# A minibinder against a pyridoxamine 5'-phosphate oxidase domain protein

The starting design was a 67-residue minibinder against the pyridoxamine 5'-phosphate oxidase N-terminal domain-containing protein from Actinomycetes. All structures and binding outcomes here are predictions, with no experimental measurements behind them.

Target sequence: MGDKINDLDDVSAFTLNLEERERLFELQNECTVCWTNRDGWPVAMPHSFVWDSGRFWVHTTTKRKRVQALRDRPESCVVVTSLGVESGGAMVTAKTRAVVHDGDRDRVRWLLPLFLKRVGMAADDESFRQQMKLLDTPSRVVIEFEPVDVFTYDSSKLRAAVTASGFNNWAQQ

Starting binder: MVKYADLSPESRQMVFEMLEALMDGDKERLSELFEKLNSEFTAKQRAGVLAMVPRMVQYFGMHDNGY

This is the structural model for those sequences.
Amino acid sequence: MGDKINDLDDVSAFTLNLEERERLFELQNECTVCWTNRDGWPVAMPHSFVWDSGRFWVHTTTKRKRVQALRDRPESCVVVTSLGVESGGAMVTAKTRAVVHDGDRDRVRWLLPLFLKRVGMAADDESFRQQMKLLDTPSRVVIEFEPVDVFTYDSSKLRAAVTASGFNNWAQQ
Amino acid sequence: MVKYADLSPESRQMVFEMLEALMDGDKERLSELFEKLNSEFTAKQRAGVLAMVPRMVQYFGMHDNGY
């Protein structure tokens, strides 16, 4: 039985532990990356990612403005949710520090096979070769996001605690 | 949702060629590929290709303009 709720606005007890976070990161292929543009505005975009070595790994082309933004201002944010991959209401928001791995062709060649297997786009040897031909180019860049602070929420745990406390049937009190 | 692995070999090849043309900015090639997709593929194959190409554009970080 989870914690009983004394204040429906206080959900700080309903978190993902480390195992639950890592399971989510293995199940979900998409995150939201947030960076600060040169004018000081937050900008956010969906990215596919790989979770490895305690970091989020994404790839893109050097032509995207987000790449330069993250070189200049590595303070960033990565959000992963269970939407589309599981019925639970899990969310992870990470304050991150970005590293743009400029010119690191070995790191591109390390990440791309992991990425292609996760998203199911290396169905056979020919498919893998074709995707690598498209992606393993001088313009491809890997961005590493190291979590420095993590906030989580699991609405299924809140729902279980509400059910245990009887709040959903208060009229019967 | 259409999975890449469930596409026919012909559909996977079409996806690859369309992505290559998009990355090259080759509008004439894209037009030829759309004509081929409409004339030489079944409705099911065509739907799979058209669902997959935009999803792969996002997965490859090629999505959006100006960010």
């Amino acid at each position: 039985m989870g914690d009983k709720i004394n204040d429906l606005d206080d959900v700080s007890a309903f978190t993902l532990n480390l195992e639950e976070r890592e399971r989510l990161f293995e199940l979900q292929n998409e995150c939201t990356v947030c960076w600060t543009n040169r004018d000081g505005w937050p900008v956010a975009m969906p990215h596919s990612f790989v979770w490895d070595s305690g970091r989020f790994w994404v790839h893109t082309t050097t032509k995207r403005k987000r790449v330069q933004a993250l070189r200049d201002r590595p303070e960033s944010c990565v959000v992963v949710t269970s939407l589309g991959v599981e019925s639970g209401g899990a969310m992870v928001t990470a304050k991150t520090r970005a590293v743009v791995h400029d010119g690191d062709r070995d790191r591109v060649r390390w990440l791309l096979p992991l990425f292609l297997k996760r998203v199911g786009m290396a169905a056979d040897d020919e498919s893998f070769r074709q995707q690598m031909k498209l992606l393993d180019t001088p313009s491809r860049v890997v961005i590493e996001f190291e979590p420095v602070d993590v906030f989580t929420y699991d609405s299924s745990k809140l729902r279980a605690a509400v059910t245990a406390s009887g709040f959903n049937n208060w009229a019967q009190q | 949702m259409v999975k890449y692995a469930d596409l026919s070999p012909e559909s996977r090849q079409m996806v690859f060629e369309m992505l290559e043309a998009l990355m090259d900015g080759d509008k004439e090639r894209l037009s030829e590929l759309f004509e081929k997709l409409n004339s030489e593929f079944t409705a099911k194959q065509r739907a799979g290709v058209l669902a997959m190409v935009p999803r792969m554009v996002q997965y490859f970080g090629m999505h959006d303009n100006g960010y």

The binder's Tyr4 lay against target Met121, Ala123 and Ser127, while its first helix ran past target Asp124, Gln130, Lys133 and Leu134. From its third helix, Tyr59 and Phe60 reached a hydrophobic patch formed by target Phe115, Val119, Met121 and Leu135. Its C-terminal tail made backbone hydrogen bonds with target Thr60, Arg64, Lys65 and Arg66.

Each mutant was made from the current lead and compared with it. Replacements were carried forward only when the mutant became the new lead.

## The N-terminal loop and the first helix

The A5L mutant was predicted to bind worse than the starting design. In the binder's N-terminal loop, Ala5 had only grazed target Gly120 and Ala123. Leucine packed against that alanine, but binder Tyr4 lost its contact there, and the salt bridges to target Asp124 and Lys133 disappeared. The extra bulk may have displaced its neighbours.

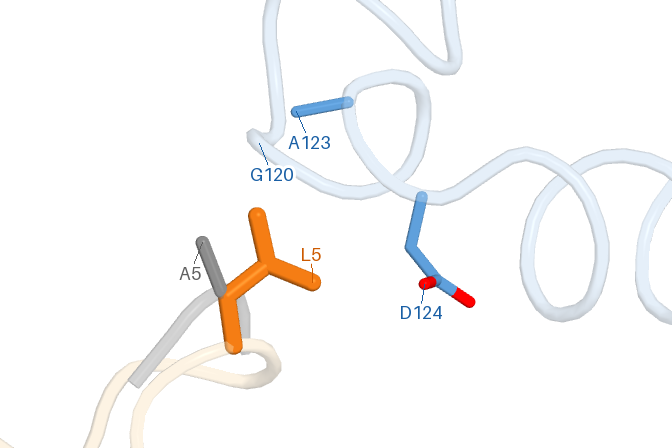
A5L beside target Gly120, Ala123 and Asp124, with the old side chain in gray, the new one in orange and target residues in blue. Dashes in these pictures mark polar contacts in a single prediction; the discussion ignores those that don't recur across predictions.

M23R, in the first helix, was predicted to bind better and became the current lead. Methionine had simply rested on target Leu134. Arginine kept that contact and added hydrogen bonds to the backbone of target Lys133 and Leu134. Its long aliphatic stem and hydrogen-donating tip probably suited a site offering both a nonpolar side chain and backbone carbonyls.

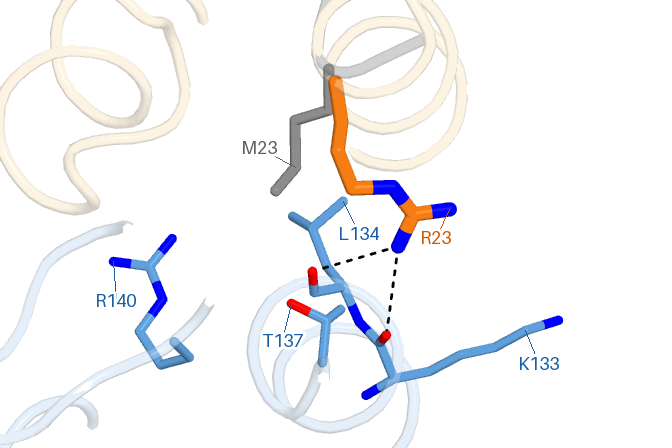
M23R with target Lys133, Leu134, Thr137 and Arg140.

D26N left predicted binding about the same and was not kept. Neither aspartate nor asparagine in this binder loop made a lasting contact with the target, so the charge apparently mattered little.

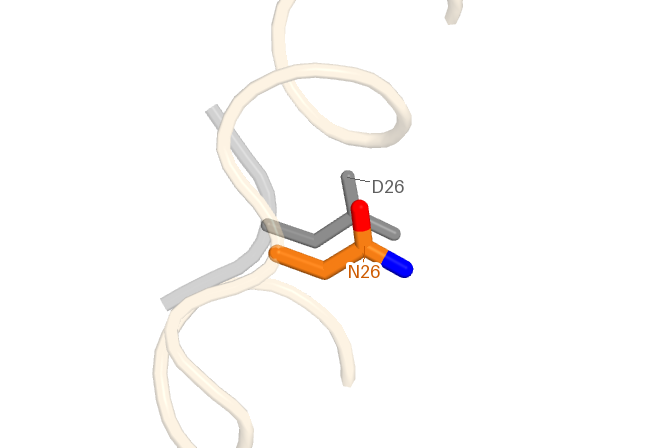
D26N, with no target residue near enough to be drawn.

The double mutant Y4I and R23W was predicted to bind far worse. It removed the tyrosine that hydrogen-bonded to target Gln131 and the arginine that held the target backbone at Lys133 and Leu134. The mutant could not be placed reliably on the target, so its new contacts were unknown, as was each replacement's share of the loss.

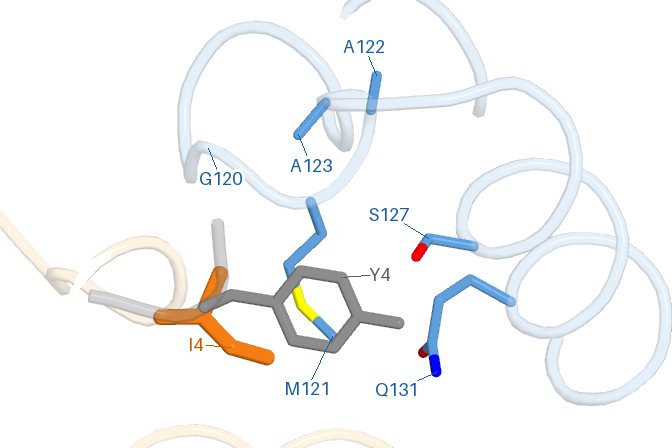
Y4I with target Gly120, Met121, Ala122, Ala123, Ser127 and Gln131.

With L19I, the design was predicted to bind worse. Both isomers touched target Leu134 from the first helix, so the local contact did not explain the result. Branching nearer the backbone may have shifted the helix, and binder Tyr4 did lose its packing against target Ala122 and Ser127.

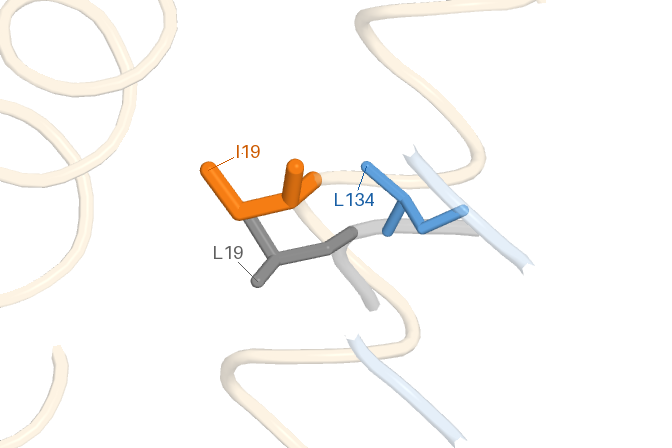
L19I next to target Leu134.

The neighbouring charge reversal, E20K, was also predicted to bind worse. Glutamate had only brushed target Lys133 and Leu134, whereas lysine packed against the leucine. However, binder Arg23 lost its bond to the backbone of target Lys133, and binder Tyr4 its bond to target Gln131. Another positive charge so near the target's lysine may have been unfavorable.

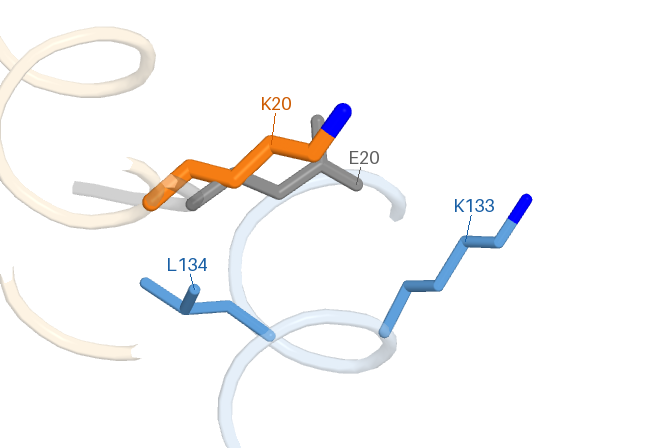
E20K with target Lys133 and Leu134.

Back in the N-terminal loop, A5Q gave a mutant predicted to bind worse. Alanine had skimmed target Ala123, and glutamine made only glancing contact with that residue and target Gly120. The contacts offered no clear cause, although two larger side chains, one nonpolar and one polar, had now fared worse than alanine.

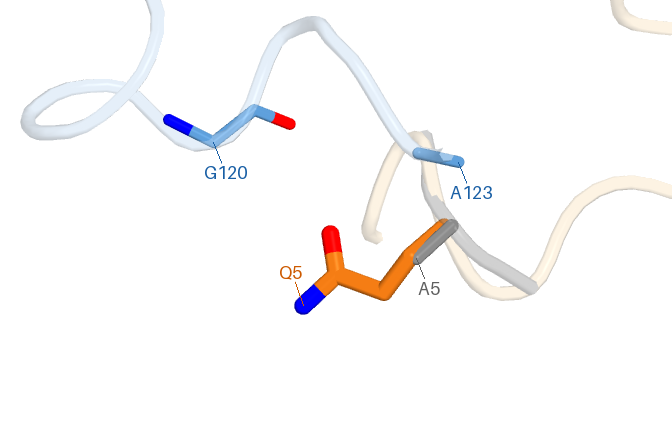
A5Q near target Gly120 and Ala123.

## The hydrophobic patch and its flanks

Combining A5V, F60W and M62E produced a mutant predicted to bind far worse. Binder Phe60 had nestled among target Phe115, Leu116, Met121, Gln131, Leu134 and Leu135. Of these, tryptophan kept only Met121 and Leu135 while reaching target His59, which suggested a poor fit for the larger ring. Binder Glu62 gave up methionine's packing on target Leu134, and binder Val5 met target Gly120. No replacement could be blamed alone.

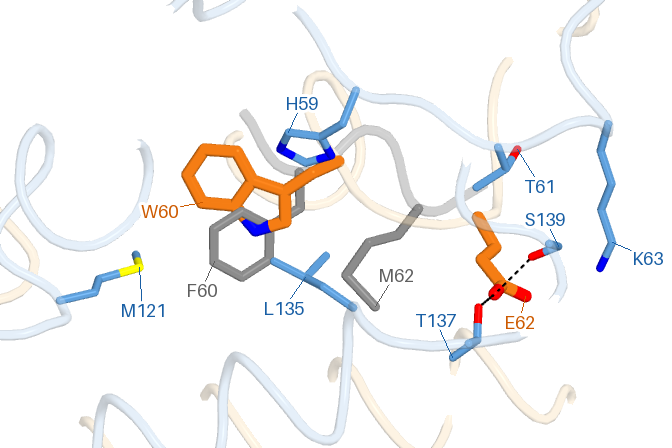
F60W and M62E with target His59, Thr61, Lys63, Met121, Leu135, Thr137 and Ser139.

The mutant carrying R23M, Y59R and Y67I was predicted to bind worse. Restoring methionine removed the bonds to the target backbone at Lys133 and Leu134, probably undoing the earlier gain. Binder Arg59 traded tyrosine's packing on target Val119 and Met121 for a backbone bond with target Ser48. At the binder's tip, Ile67 touched target Trp35 instead of Val43 and kept its backbone bonds.

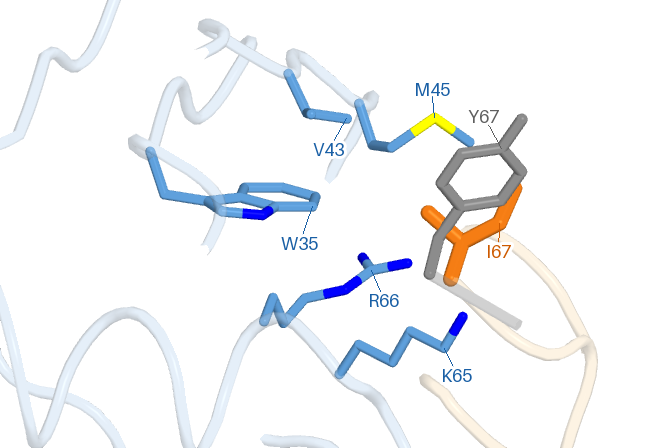
Y67I with target Trp35, Val43, Met45, Lys65 and Arg66.

Y4V alone was predicted to bind far worse. The binder's tyrosine had spread across target Met121, Ala122, Ala123 and Ser127 and hydrogen-bonded to target Gln131. Valine, short and without a hydroxyl, reached only the methionine. This suggested that the ring and its polar tip anchored the N-terminal loop, consistent with the earlier mutant containing Y4I.

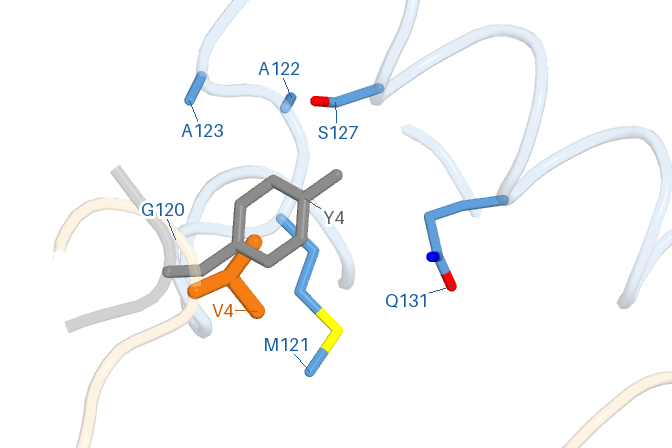
Y4V with target Gly120, Met121, Ala122, Ala123, Ser127 and Gln131.

When R12T and F16Y were paired in the first helix, the design was predicted to bind worse. Arginine's salt bridge to target Asp124 vanished, and the short, neutral threonine found no stable partner. Binder Tyr16 kept phenylalanine's contact with target Gln130 and added target Leu134. The lost charge pair was a plausible cause, but it was not tested separately.

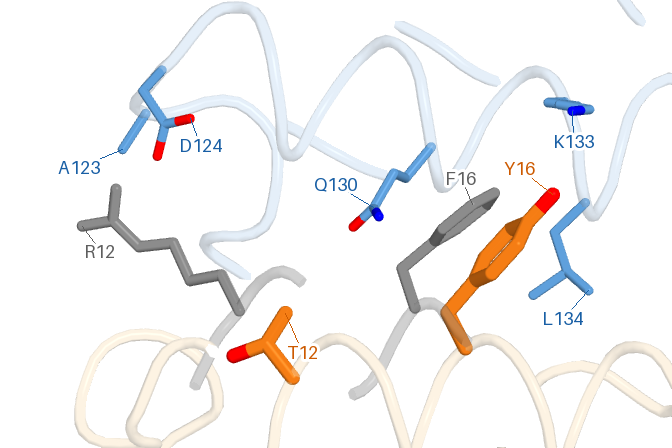
F16Y and R12T with target Ala123, Asp124, Gln130, Lys133 and Leu134.

On its own, Y67I was predicted to bind about as well as the current lead, which stayed in place. Packing again moved from target Val43 to Trp35, and the backbone bond to target Arg66 survived while that to target Lys65 did not. The binder's last position seemed not to need a ring, pointing to R23M, Y59R or both as the trouble in the earlier triple mutant.

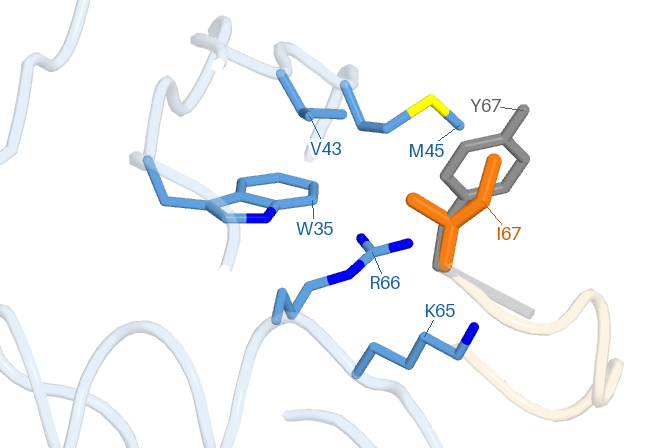
Y67I among target Trp35, Val43, Met45, Lys65 and Arg66.

Y59M, F60Y and Y67Q together were predicted to bind better, and all three joined Arg23 in the current lead. Binder Tyr60 retained most of phenylalanine's hydrophobic contacts and its backbone bond to target Arg140, while gaining a hydrogen bond to target Gln131. Binder Met59 lay against target Phe115 and Val119, where tyrosine had touched Val119 and Met121. Binder Gln67 stayed on target Val43 and exchanged its backbone bonds for a hydrogen bond to target Asn37. Adding a polar contact while keeping the patch covered may have helped, though the credit belonged to the set.

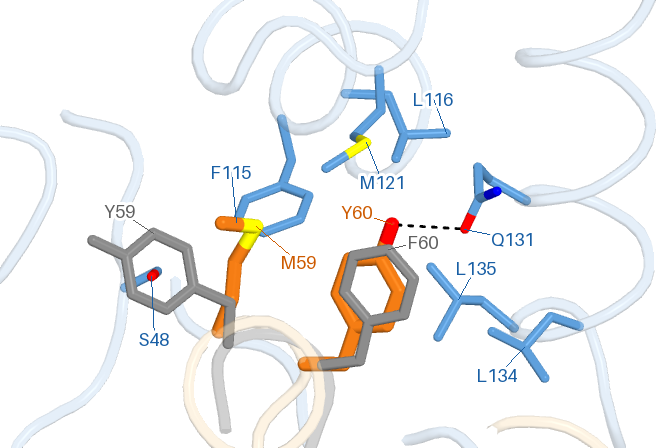
F60Y and Y59M with target Ser48, Phe115, Leu116, Met121, Gln131, Leu134 and Leu135.

## The C-terminal tail and the helix faces

With M56S, M59S and H63W, the binder was predicted to bind far worse. The serines largely gave up the methionines' packing on target Phe115, Val119 and Met121, although binder Ser59 hydrogen-bonded to target Ser48. In the tail, His63 had touched target Met45 and His47 and bonded to target Pro46 and Arg66, whereas tryptophan made only a backbone bond to target Arg64. Uncovering the patch and losing the histidine's fit could both have contributed.

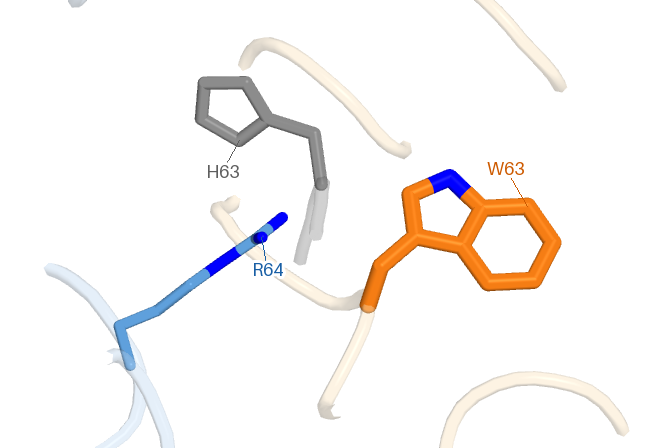
H63W near target Arg64, with the old binder laid onto the new pose.

The tail replacements D64G and N65V yielded a mutant predicted to bind better, which became the current lead. Aspartate had rested against target Arg64, while asparagine had touched target Trp35 and Met45 and bonded to target Arg66. Now valine packed on target Arg64 and the glycine backbone bonded to target Arg66. Binder Gln67 also gained a backbone bond with target Lys65. Glycine's flexibility may have let the tail settle more closely, but neither replacement was tried alone.

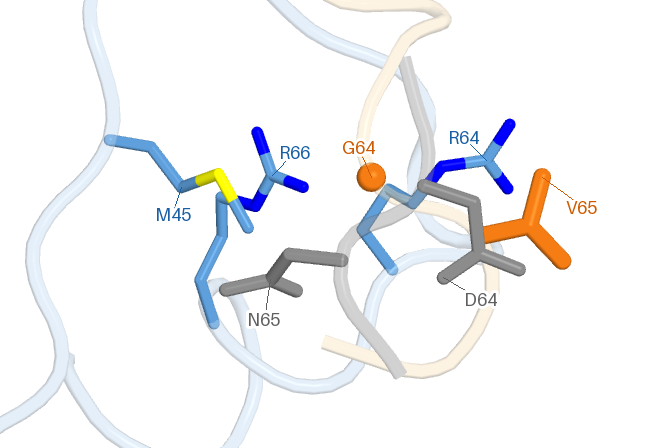
N65V and D64G with target Met45, Arg64 and Arg66, the old binder superimposed on the new pose.

A mutant with Q13N, M62L and G66P was predicted to bind worse. Binder Asn13 preserved the hydrogen bond to target Gln130. Binder Leu62 reached target Leu134 but lost methionine's backbone bond to target Arg64. Proline packed against and bonded with target Lys65, which glycine had hardly met. A stiffer, repositioned tail may have cost more than these contacts returned.

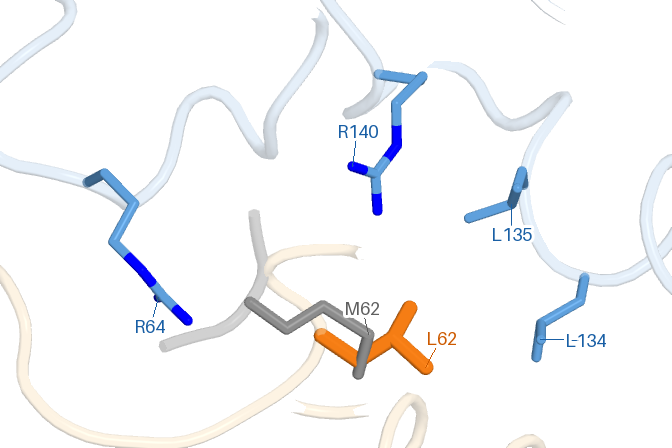
M62L with target Arg64, Leu134, Leu135 and Arg140.

M56Q combined with G66P was predicted to bind far worse. In the third helix, glutamine kept methionine's contact with target Met121 and hydrogen-bonded to target Gln131, while binder Tyr4 lost its own bond to that residue. Proline this time had no steady contact. Competition for the target's glutamine was one possible cause, and reduced tail flexibility another.

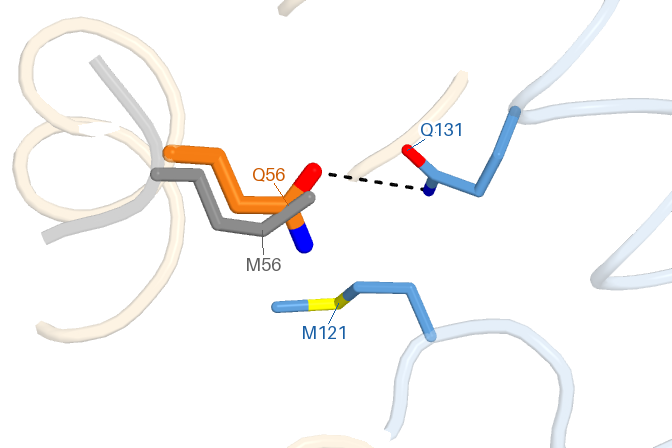
M56Q with target Met121 and Gln131.

The combination of A5L, F16S and M62V was predicted to bind far worse. Binder Phe16 had covered target Gln130 and Lys133, whereas serine bonded to target Gln130 and Gln131 but no longer reached the lysine. Binder Leu5 leaned on target Asp124, and binder Val62 kept the backbone bond to target Arg64 while touching target Thr61. A5L had already been unfavorable alone, and losing the aromatic surface may have added to the damage.

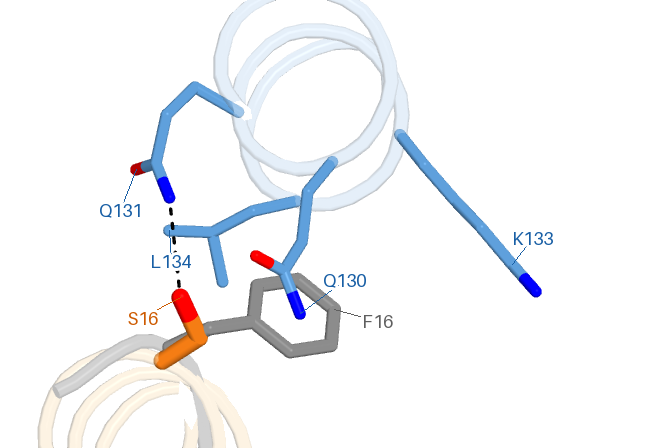
F16S with target Gln130, Gln131, Lys133 and Leu134.

## The whole interface

The best design carried M23R, Y59M, F60Y, D64G, N65V and Y67Q. It was predicted to bind far better than the starting design, and its interface was modelled with confidence.

Final binder: MVKYADLSPESRQMVFEMLEALRDGDKERLSELFEKLNSEFTAKQRAGVLAMVPRMVQMYGMHGVGQ

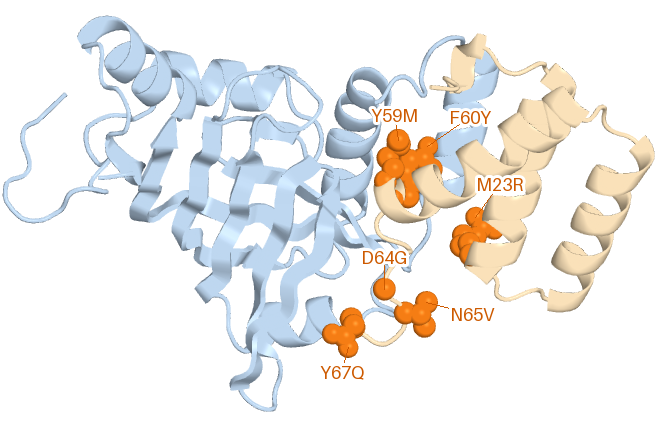
The final complex, with the target in pale blue, the binder in pale orange and side chains that differ from the start as orange spheres.

The predictions favored a binder with tyrosine at position 4, spanning target Met121 and Gln131, and arginine at 23, bonding to the target backbone at Lys133 and Leu134. Single replacements supported both, along with a small alanine at 5, leucine over isoleucine at 19 and glutamate over lysine at 20.

Combined replacements gave less direct support to the rest. On the first helix they favored Arg12 opposite target Asp124 and an aromatic ring at 16. Over the hydrophobic patch they favored methionines at 56 and 59 and tyrosine at 60. In the tail they favored His63, Gly64 and Val65, with the backbone free to bond along target Arg64 to Arg66. Binder positions 26 and 67 tolerated the changes tried.

The predictions argued most directly against shrinking the binder's side chain at 4 or enlarging it at 5. Tryptophan at 23, 60 or 63, polar side chains at 56 or 59, replacements of Met62 and proline at 66 appeared only in combinations predicted to bind worse.